The binder covers a mostly helical surface of its target, a DUF86 domain-containing protein from Selenomonadaceae. Acidic side chains lie beside a hydrophobic patch, with basic residues toward one edge.

Target sequence: MNDRDRQIAKHILRHCAELMNTVERFRTSKEIFKHDHVFYNACCMSLFQIGELSKRISEEFKSIHADLPWSEMRGMRNLFAHEYESVDKELLWETIISDIPALYRQLHKIYSL

The binder is a nanobody, starting from this sequence: QVQLVESGGALVQPGGSLRLSCAASGRTISTYTMRWYRQAPGKEREWVAYIEDSGDYTLYEDSVKGRFTISRDDARNTVYLQMNSLKPEDTAVYYCAAERPLVITGRRYWGQGTQVTVSS

In silico complex, binder last:
Amino acid sequence: MNDRDRQIAKHILRHCAELMNTVERFRTSKEIFKHDHVFYNACCMSLFQIGELSKRISEEFKSIHADLPWSEMRGMRNLFAHEYESVDKELLWETIISDIPALYRQLHKIYSL
Amino acid sequence: QVQLVESGGALVQPGGSLRLSCAASGRTISTYTMRWYRQAPGKEREWVAYIEDSGDYTLYEDSVKGRFTISRDDARNTVYLQMNSLKPEDTAVYYCAAERPLVITGRRYWGQGTQVTVSS
Repeated sequence: MNDRDRQIAKHILRHCAELMNTVERFRTSKEIFKHDHVFYNACCMSLFQIGELSKRISEEFKSIHADLPWSEMRGMRNLFAHEYESVDKELLWETIISDIPALYRQLHKIYSL
Repeated sequence: QVQLVESGGALVQPGGSLRLSCAASGRTISTYTMRWYRQAPGKEREWVAYIEDSGDYTLYEDSVKGRFTISRDDARNTVYLQMNSLKPEDTAVYYCAAERPLVITGRRYWGQGTQVTVSS
């Protein structure tokens, strides 16, 4: 892993961890997530940053780790940039609760090698 | 594109066990995250269990932890839910769902459901 990709991966991991910490701060409550704009917007910003950072990872790194959801991360960034008002909050919550911890775990393994 | 069919639902006594199956067709599920949901009469559908596409990470709703186990067999294109120590409050229609990781604009595919009834 080159130094640039390593630094970007570190930042993606940080945003995943911050997002998981935000969820715990709000008692892992889907109802608060749906109705509290501070909680909701904090989560959306973290997701947007993960997607932005994924665009900066080298194509070589992405091809080596093709099992990671790179295209979905890019799609997530584009959703928040262009279609913010139409986001399905139920799917977003499930993404945050399930897929973000999974992404953190997978990328942390790679980062730690 | 992905069709999901649940099976294995039955009437069981409290404390019993049951294994649900979710057979997929149309596409392989090897790159899909899989979830189980349940819906009791008069209640909203609730999430029960999650398994990532690799199978290395699982997550459970608190009320089923230690009693339910989600697993996948990608060679058979099938996901399972092993349910032990069943309680009357586990009575519901159980649904499986498939989607790509991090897909918040994508399509979720649902099965038709299978009825689980826990009663004496």

Numbering is sequential along each chain and follows no antibody scheme. Every structure and binding effect described here is computed, not measured. Each mutant is built on the running best, initially the starting design.

The binder's Ile104, in the CDR3 loop, rests against target Met76, Leu79, Phe80, Leu92 and Thr95. Where does the Ile104→Pro mutant land relative to the running best?

Prediction: Below it. No reliable bound arrangement emerges. Proline's ring may restrict the loop's fit against this hydrophobic patch.

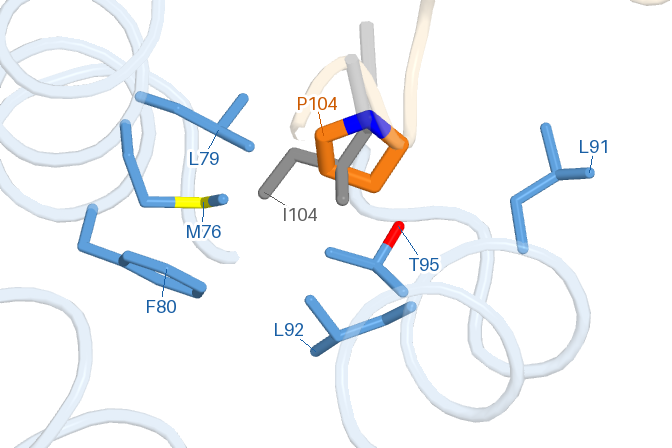
Ile104→Pro, with the old side chain gray, the new one orange, and target residues including Met76, Leu79 and Phe80 blue. Throughout, dashed lines are the polar contacts of just the one model drawn; only those that persist from model to model count as bonds in the text.

In CDR2, the binder's Tyr50 lies against target Ser98 and hydrogen-bonds to target Asp99. Suppose Tyr50→Asn were present: would the nanobody become a poorer binder?

Prediction: Yes, a much poorer one. Its placement becomes uncertain. Asparagine can form hydrogen bonds, but is probably too short to replace tyrosine's reach and packing.

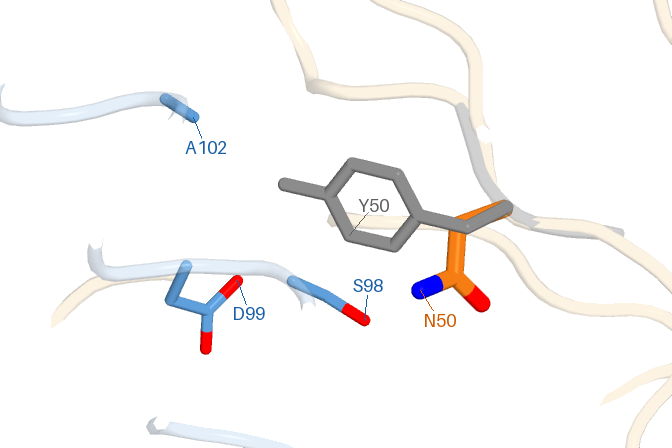
Tyr50→Asn, laid onto the earlier design's pose, with target Ser98, Asp99 and Ala102.

Arg100 in the binder's CDR3 forms a salt bridge with target Glu72. Could Arg100→Tyr weaken the interaction?

Prediction: Yes, it likely weakens it greatly. The complex cannot be modelled with confidence. Losing the charge pair is a plausible cause, since tyrosine is neutral.

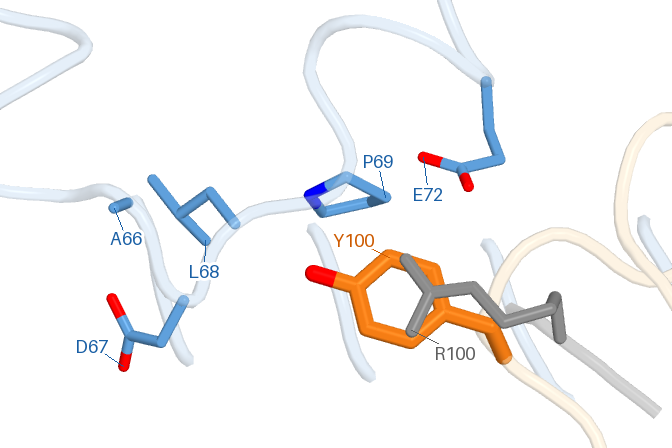
Arg100→Tyr with target Pro69 and Glu72.

The binder's Glu99, also in CDR3, sits near target Asp99, another acid. Would the Glu99→Lys mutant bind more weakly than the running best, or more strongly?

Prediction: Much more strongly, most likely. Lys99 forms a salt bridge with target Asp99, hydrogen-bonds to target Thr95 and touches target Leu91. Nearby, binder Ile104 gains contact with target Val87 and a backbone-to-backbone hydrogen bond with target Asp88, while binder Thr105 hydrogen-bonds to the backbone of target Ser86. Turning repulsion into attraction probably drives the gain. This mutation is carried forward.

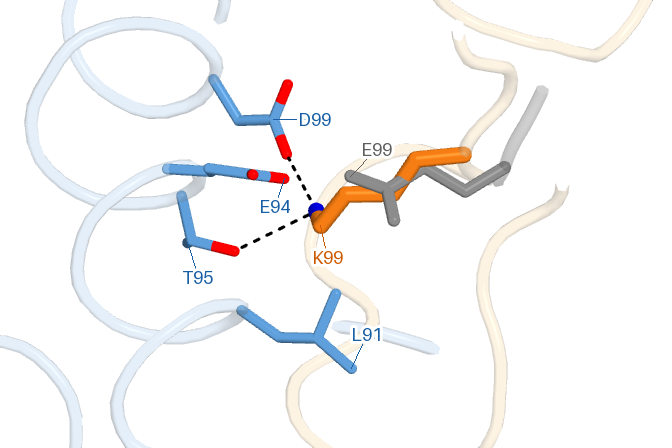
Glu99→Lys with target Leu91, Thr95 and Asp99.

Binder Ile104 now meets target Val87 and Asp88 as well as its earlier partners. With Lys99 in place, would Ile104→Pro be a gain or a loss for binding?

Prediction: A large loss. There is no dependable pose to inspect, but the better charge pairing apparently cannot offset a constrained backbone.

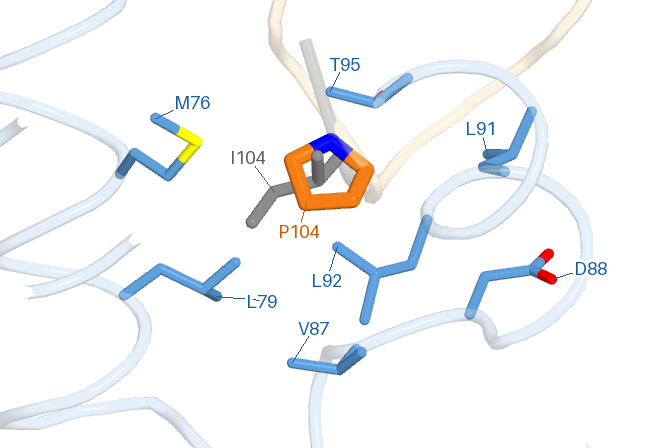
Ile104→Pro with target Leu79, Val87, Asp88 and Leu92.

Arg108, late in the binder's CDR3, lies along target Leu91 and Glu94, forming a salt bridge with the latter. Does Arg108→Ala enhance binding?

Prediction: No, it reduces binding. Alanine only grazes target Leu91, and binder Glu52 loses a hydrogen bond to target Gln106. The missing charge and packing likely account for the decline.

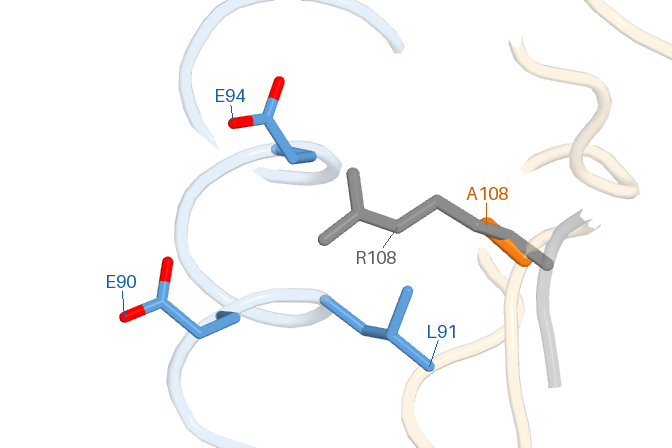
Arg108→Ala with target Glu90, Leu91 and Glu94.

The binder's Pro101, in CDR3, sits against target Pro69. Where does Pro101→Glu land relative to the running best?

Prediction: Far below it. How this mutant would dock is unclear. Glutamate may loosen a turn that proline holds, while bringing negative charge to an acidic area.

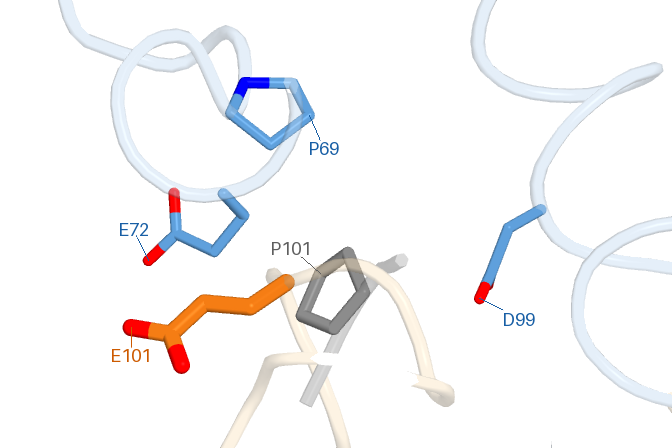
Pro101→Glu with target Pro69, Glu72 and Asp99.

Arg35 in the binder's CDR1 makes a salt bridge with target Asp99. Suppose Arg35→Tyr were present: would binding be poorer?

Prediction: Yes, far poorer. Tyrosine makes only glancing contact with target Glu94, Ser98 and Asp99. This acidic stretch seems to need the arginine's charge even with binder Lys99 present.

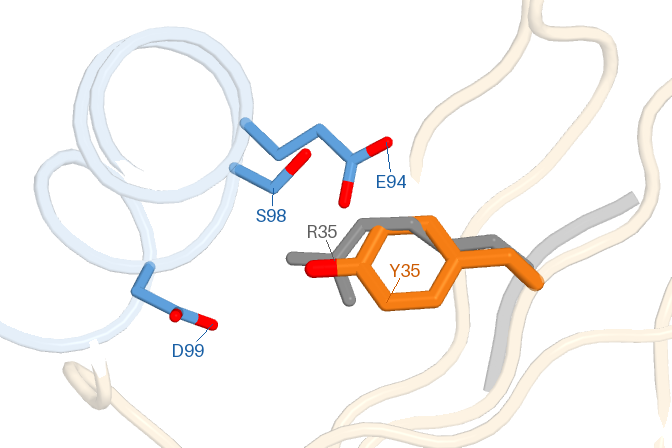
Arg35→Tyr with target Glu94, Ser98 and Asp99.

In CDR3, binder Leu102 contacts target Pro69, Met76 and Asp99, and its backbone hydrogen-bonds to that aspartate. Could Leu102→Ile weaken the interaction?

Prediction: Unlikely; it should stay similar. Isoleucine keeps those contacts and adds target Glu72 and Met73. The two isomers probably fill the space comparably, so touching more residues need not help. Leucine stays.

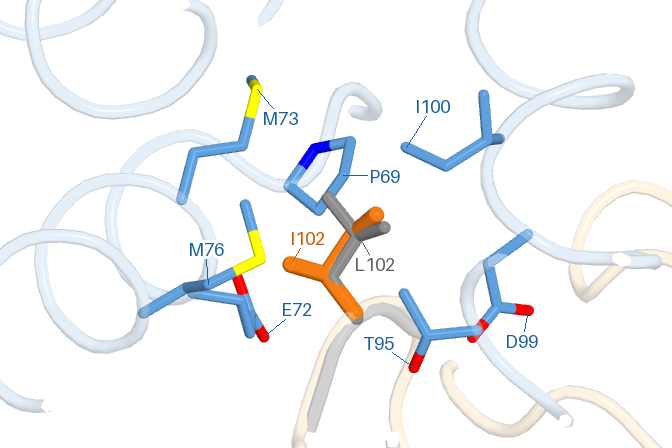
Leu102→Ile with target Pro69, Glu72, Met73, Met76 and Asp99.

The binder's Asp56, in CDR2, hydrogen-bonds through its backbone to target Arg105. Would the Asp56→Glu mutant bind more weakly than the running best, or more strongly?

Prediction: Probably neither; they are roughly equal. The longer side chain forms salt bridges with target Arg105 and Lys109. Competition from water and lost flexibility may cancel their benefit. Aspartate is retained.

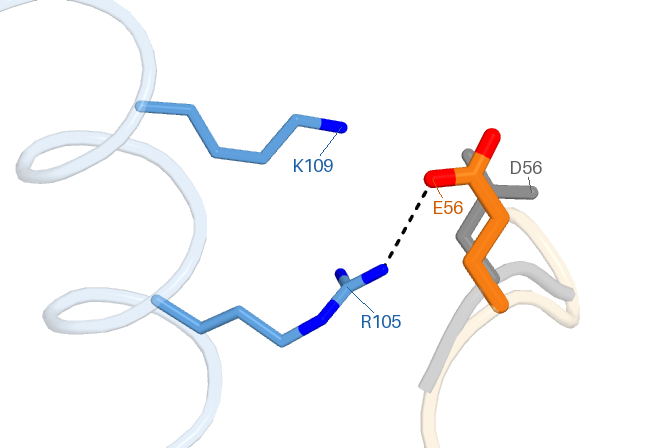
Asp56→Glu with target Arg105 and Lys109.

Thr105 in the binder's CDR3 touches target Leu79 and hydrogen-bonds to the backbone of target Ser86. Would Thr105→Val be a gain or a loss for binding?

Prediction: Neither one. Valine, similar in shape but lacking the hydroxyl, touches both residues without the hydrogen bond, suggesting that bond contributes little. The running best is unchanged.

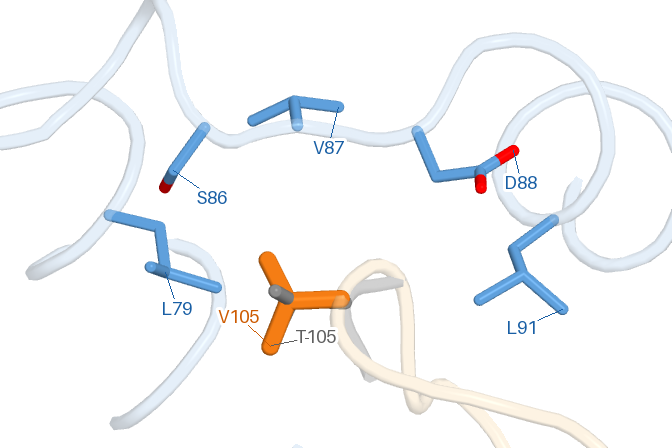
Thr105→Val with target Leu79 and Ser86.

The binder's Glu52, in CDR2, pairs with target Arg105 in the starting design but hydrogen-bonds to target Gln106 in the running best. Does Glu52→Asp enhance binding?

Prediction: Yes, it enhances binding. The shorter aspartate merely brushes target Ala102 and Gln106, so the contacts do not explain the improvement. Asp52 joins Lys99 in the running best.

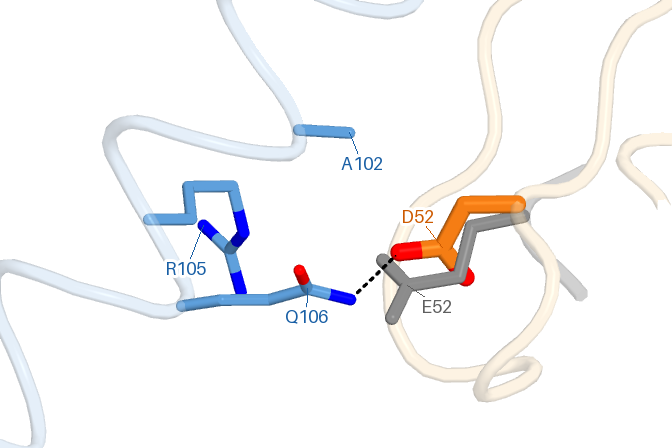
Glu52→Asp with target Ala102, Arg105 and Gln106.

Binder Thr105 now simply leans on target Leu79. Where does Thr105→Gly land relative to the running best?

Prediction: On par. Glycine scarcely reaches target Leu79, and binder Ile104 loses its contact with target Val87 and its backbone bond to target Asp88. Meanwhile, binder Tyr37, in the framework, gains packing against target Glu94, as does binder Leu102 against target Ile100. These shifts may balance out. Threonine stays.

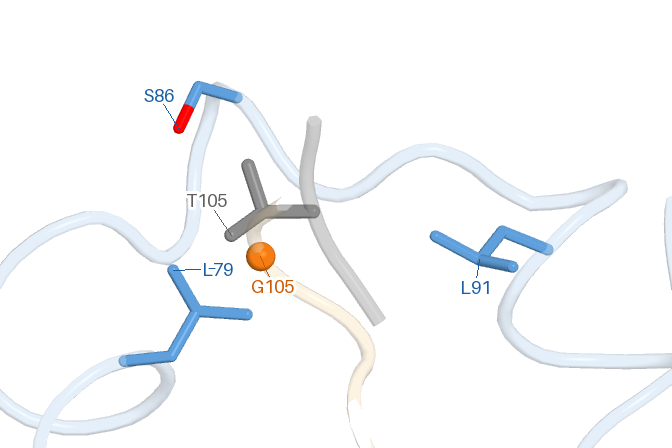
Thr105→Gly with target Leu79, Ser86 and Leu91.

In the running best, binder Ile104 still covers the hydrophobic patch and bonds to the backbone of target Asp88. Suppose Ile104→Pro were present alongside the binder's Asp52 and Lys99: would this be a poorer binder?

Prediction: Yes, a poorer one. Proline keeps only target Leu79 and Leu92, and binder Lys99 loses its hydrogen bond to target Thr95. New contacts from binder Tyr37, Asp53 and Val103, to target Glu94, Gln106 and Glu72 respectively, do not compensate. Proline probably changes how the loop sits.

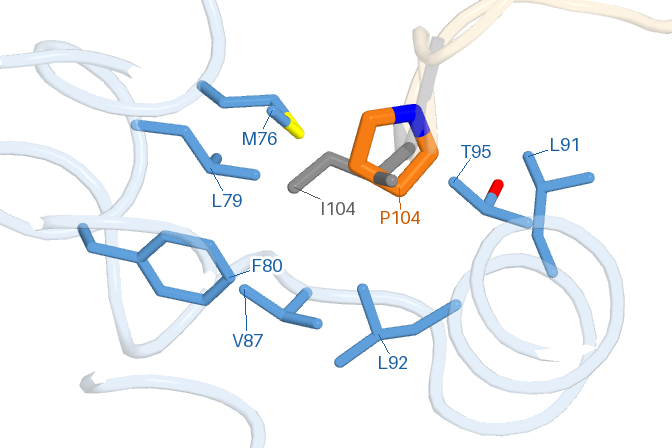
Ile104→Pro with target Met76, Leu79, Phe80 and Leu92.

Tyr57 in the binder's CDR2 lies across target Pro101, Ala102 and Arg105. Could Tyr57→Asp weaken the interaction?

Prediction: Yes, it likely weakens it sharply. Aspartate still touches target Ala102 and Arg105 and gains a salt bridge with the arginine, but loses target Pro101. Binder Arg35 also loses a hydrogen bond to target Ser98. The broad aromatic ring appears to be worth more here than a charge pair.

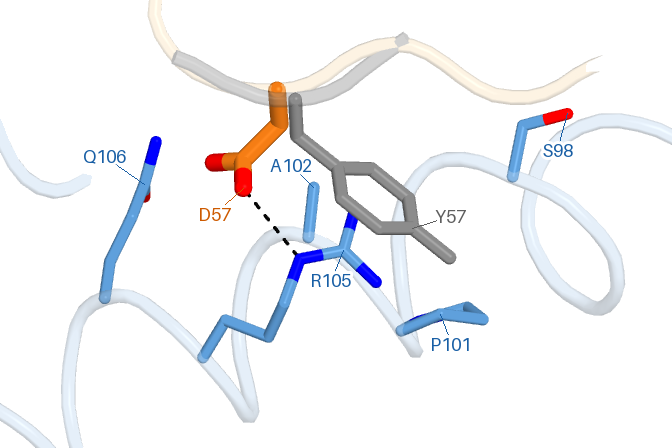
Tyr57→Asp with target Pro101, Ala102 and Arg105.

Binder Ile104 contacts target Met76, Leu79, Phe80, Val87, Leu92 and Thr95, besides its backbone bond to target Asp88. Would the Ile104→Val mutant bind more weakly than the running best, or more strongly?

Prediction: Probably neither; roughly equal. Valine keeps the backbone bond and settles against target Leu91, Leu92 and Thr95. A smaller branched side chain seems sufficient, suggesting that proline's difficulty lies more in backbone geometry than in size. Isoleucine is kept.

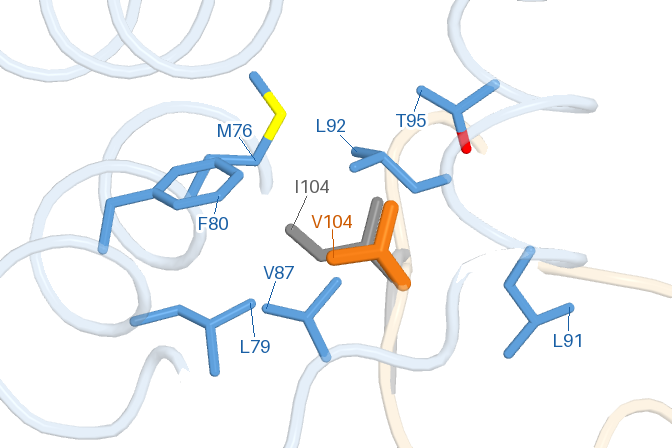
Ile104→Val with target Leu91, Leu92 and Thr95.

The best design overall carries Glu52→Asp and Glu99→Lys. It is predicted to bind far better than the starting design, with a confidently modelled interface.

Final sequence: QVQLVESGGALVQPGGSLRLSCAASGRTISTYTMRWYRQAPGKEREWVAYIDDSGDYTLYEDSVKGRFTISRDDARNTVYLQMNSLKPEDTAVYYCAAKRPLVITGRRYWGQGTQVTVSS

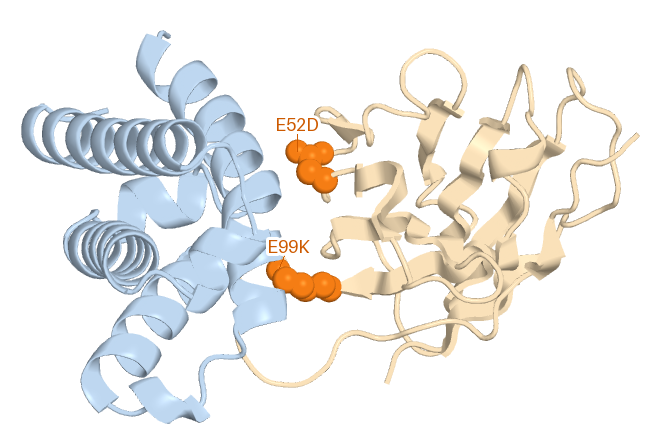
The final complex, with the target pale blue, the binder pale orange, and the side chains changed by Glu52→Asp and Glu99→Lys as orange spheres.

The predictions favor a binder that meets this target's acids with positive charge: Arg35 and Lys99 at target Asp99, Arg100 at target Glu72, and Arg108 at target Glu94. They also favor the binder's aromatic Tyr50 and Tyr57, its Pro101, and branched hydrophobic side chains at its positions 102 and 104. Aspartate is preferred to glutamate at binder position 52, for unclear reasons, while binder position 56 accepts either acid and 105 tolerates valine or glycine.

On the binder, the predictions argue against acids at 57, 99 or 101, asparagine at 50, proline at 104, and neutral replacements for the salt-bridging arginines. Extra salt bridges to the target's basic edge bring no predicted gain, and should not be bought at the cost of aromatic packing.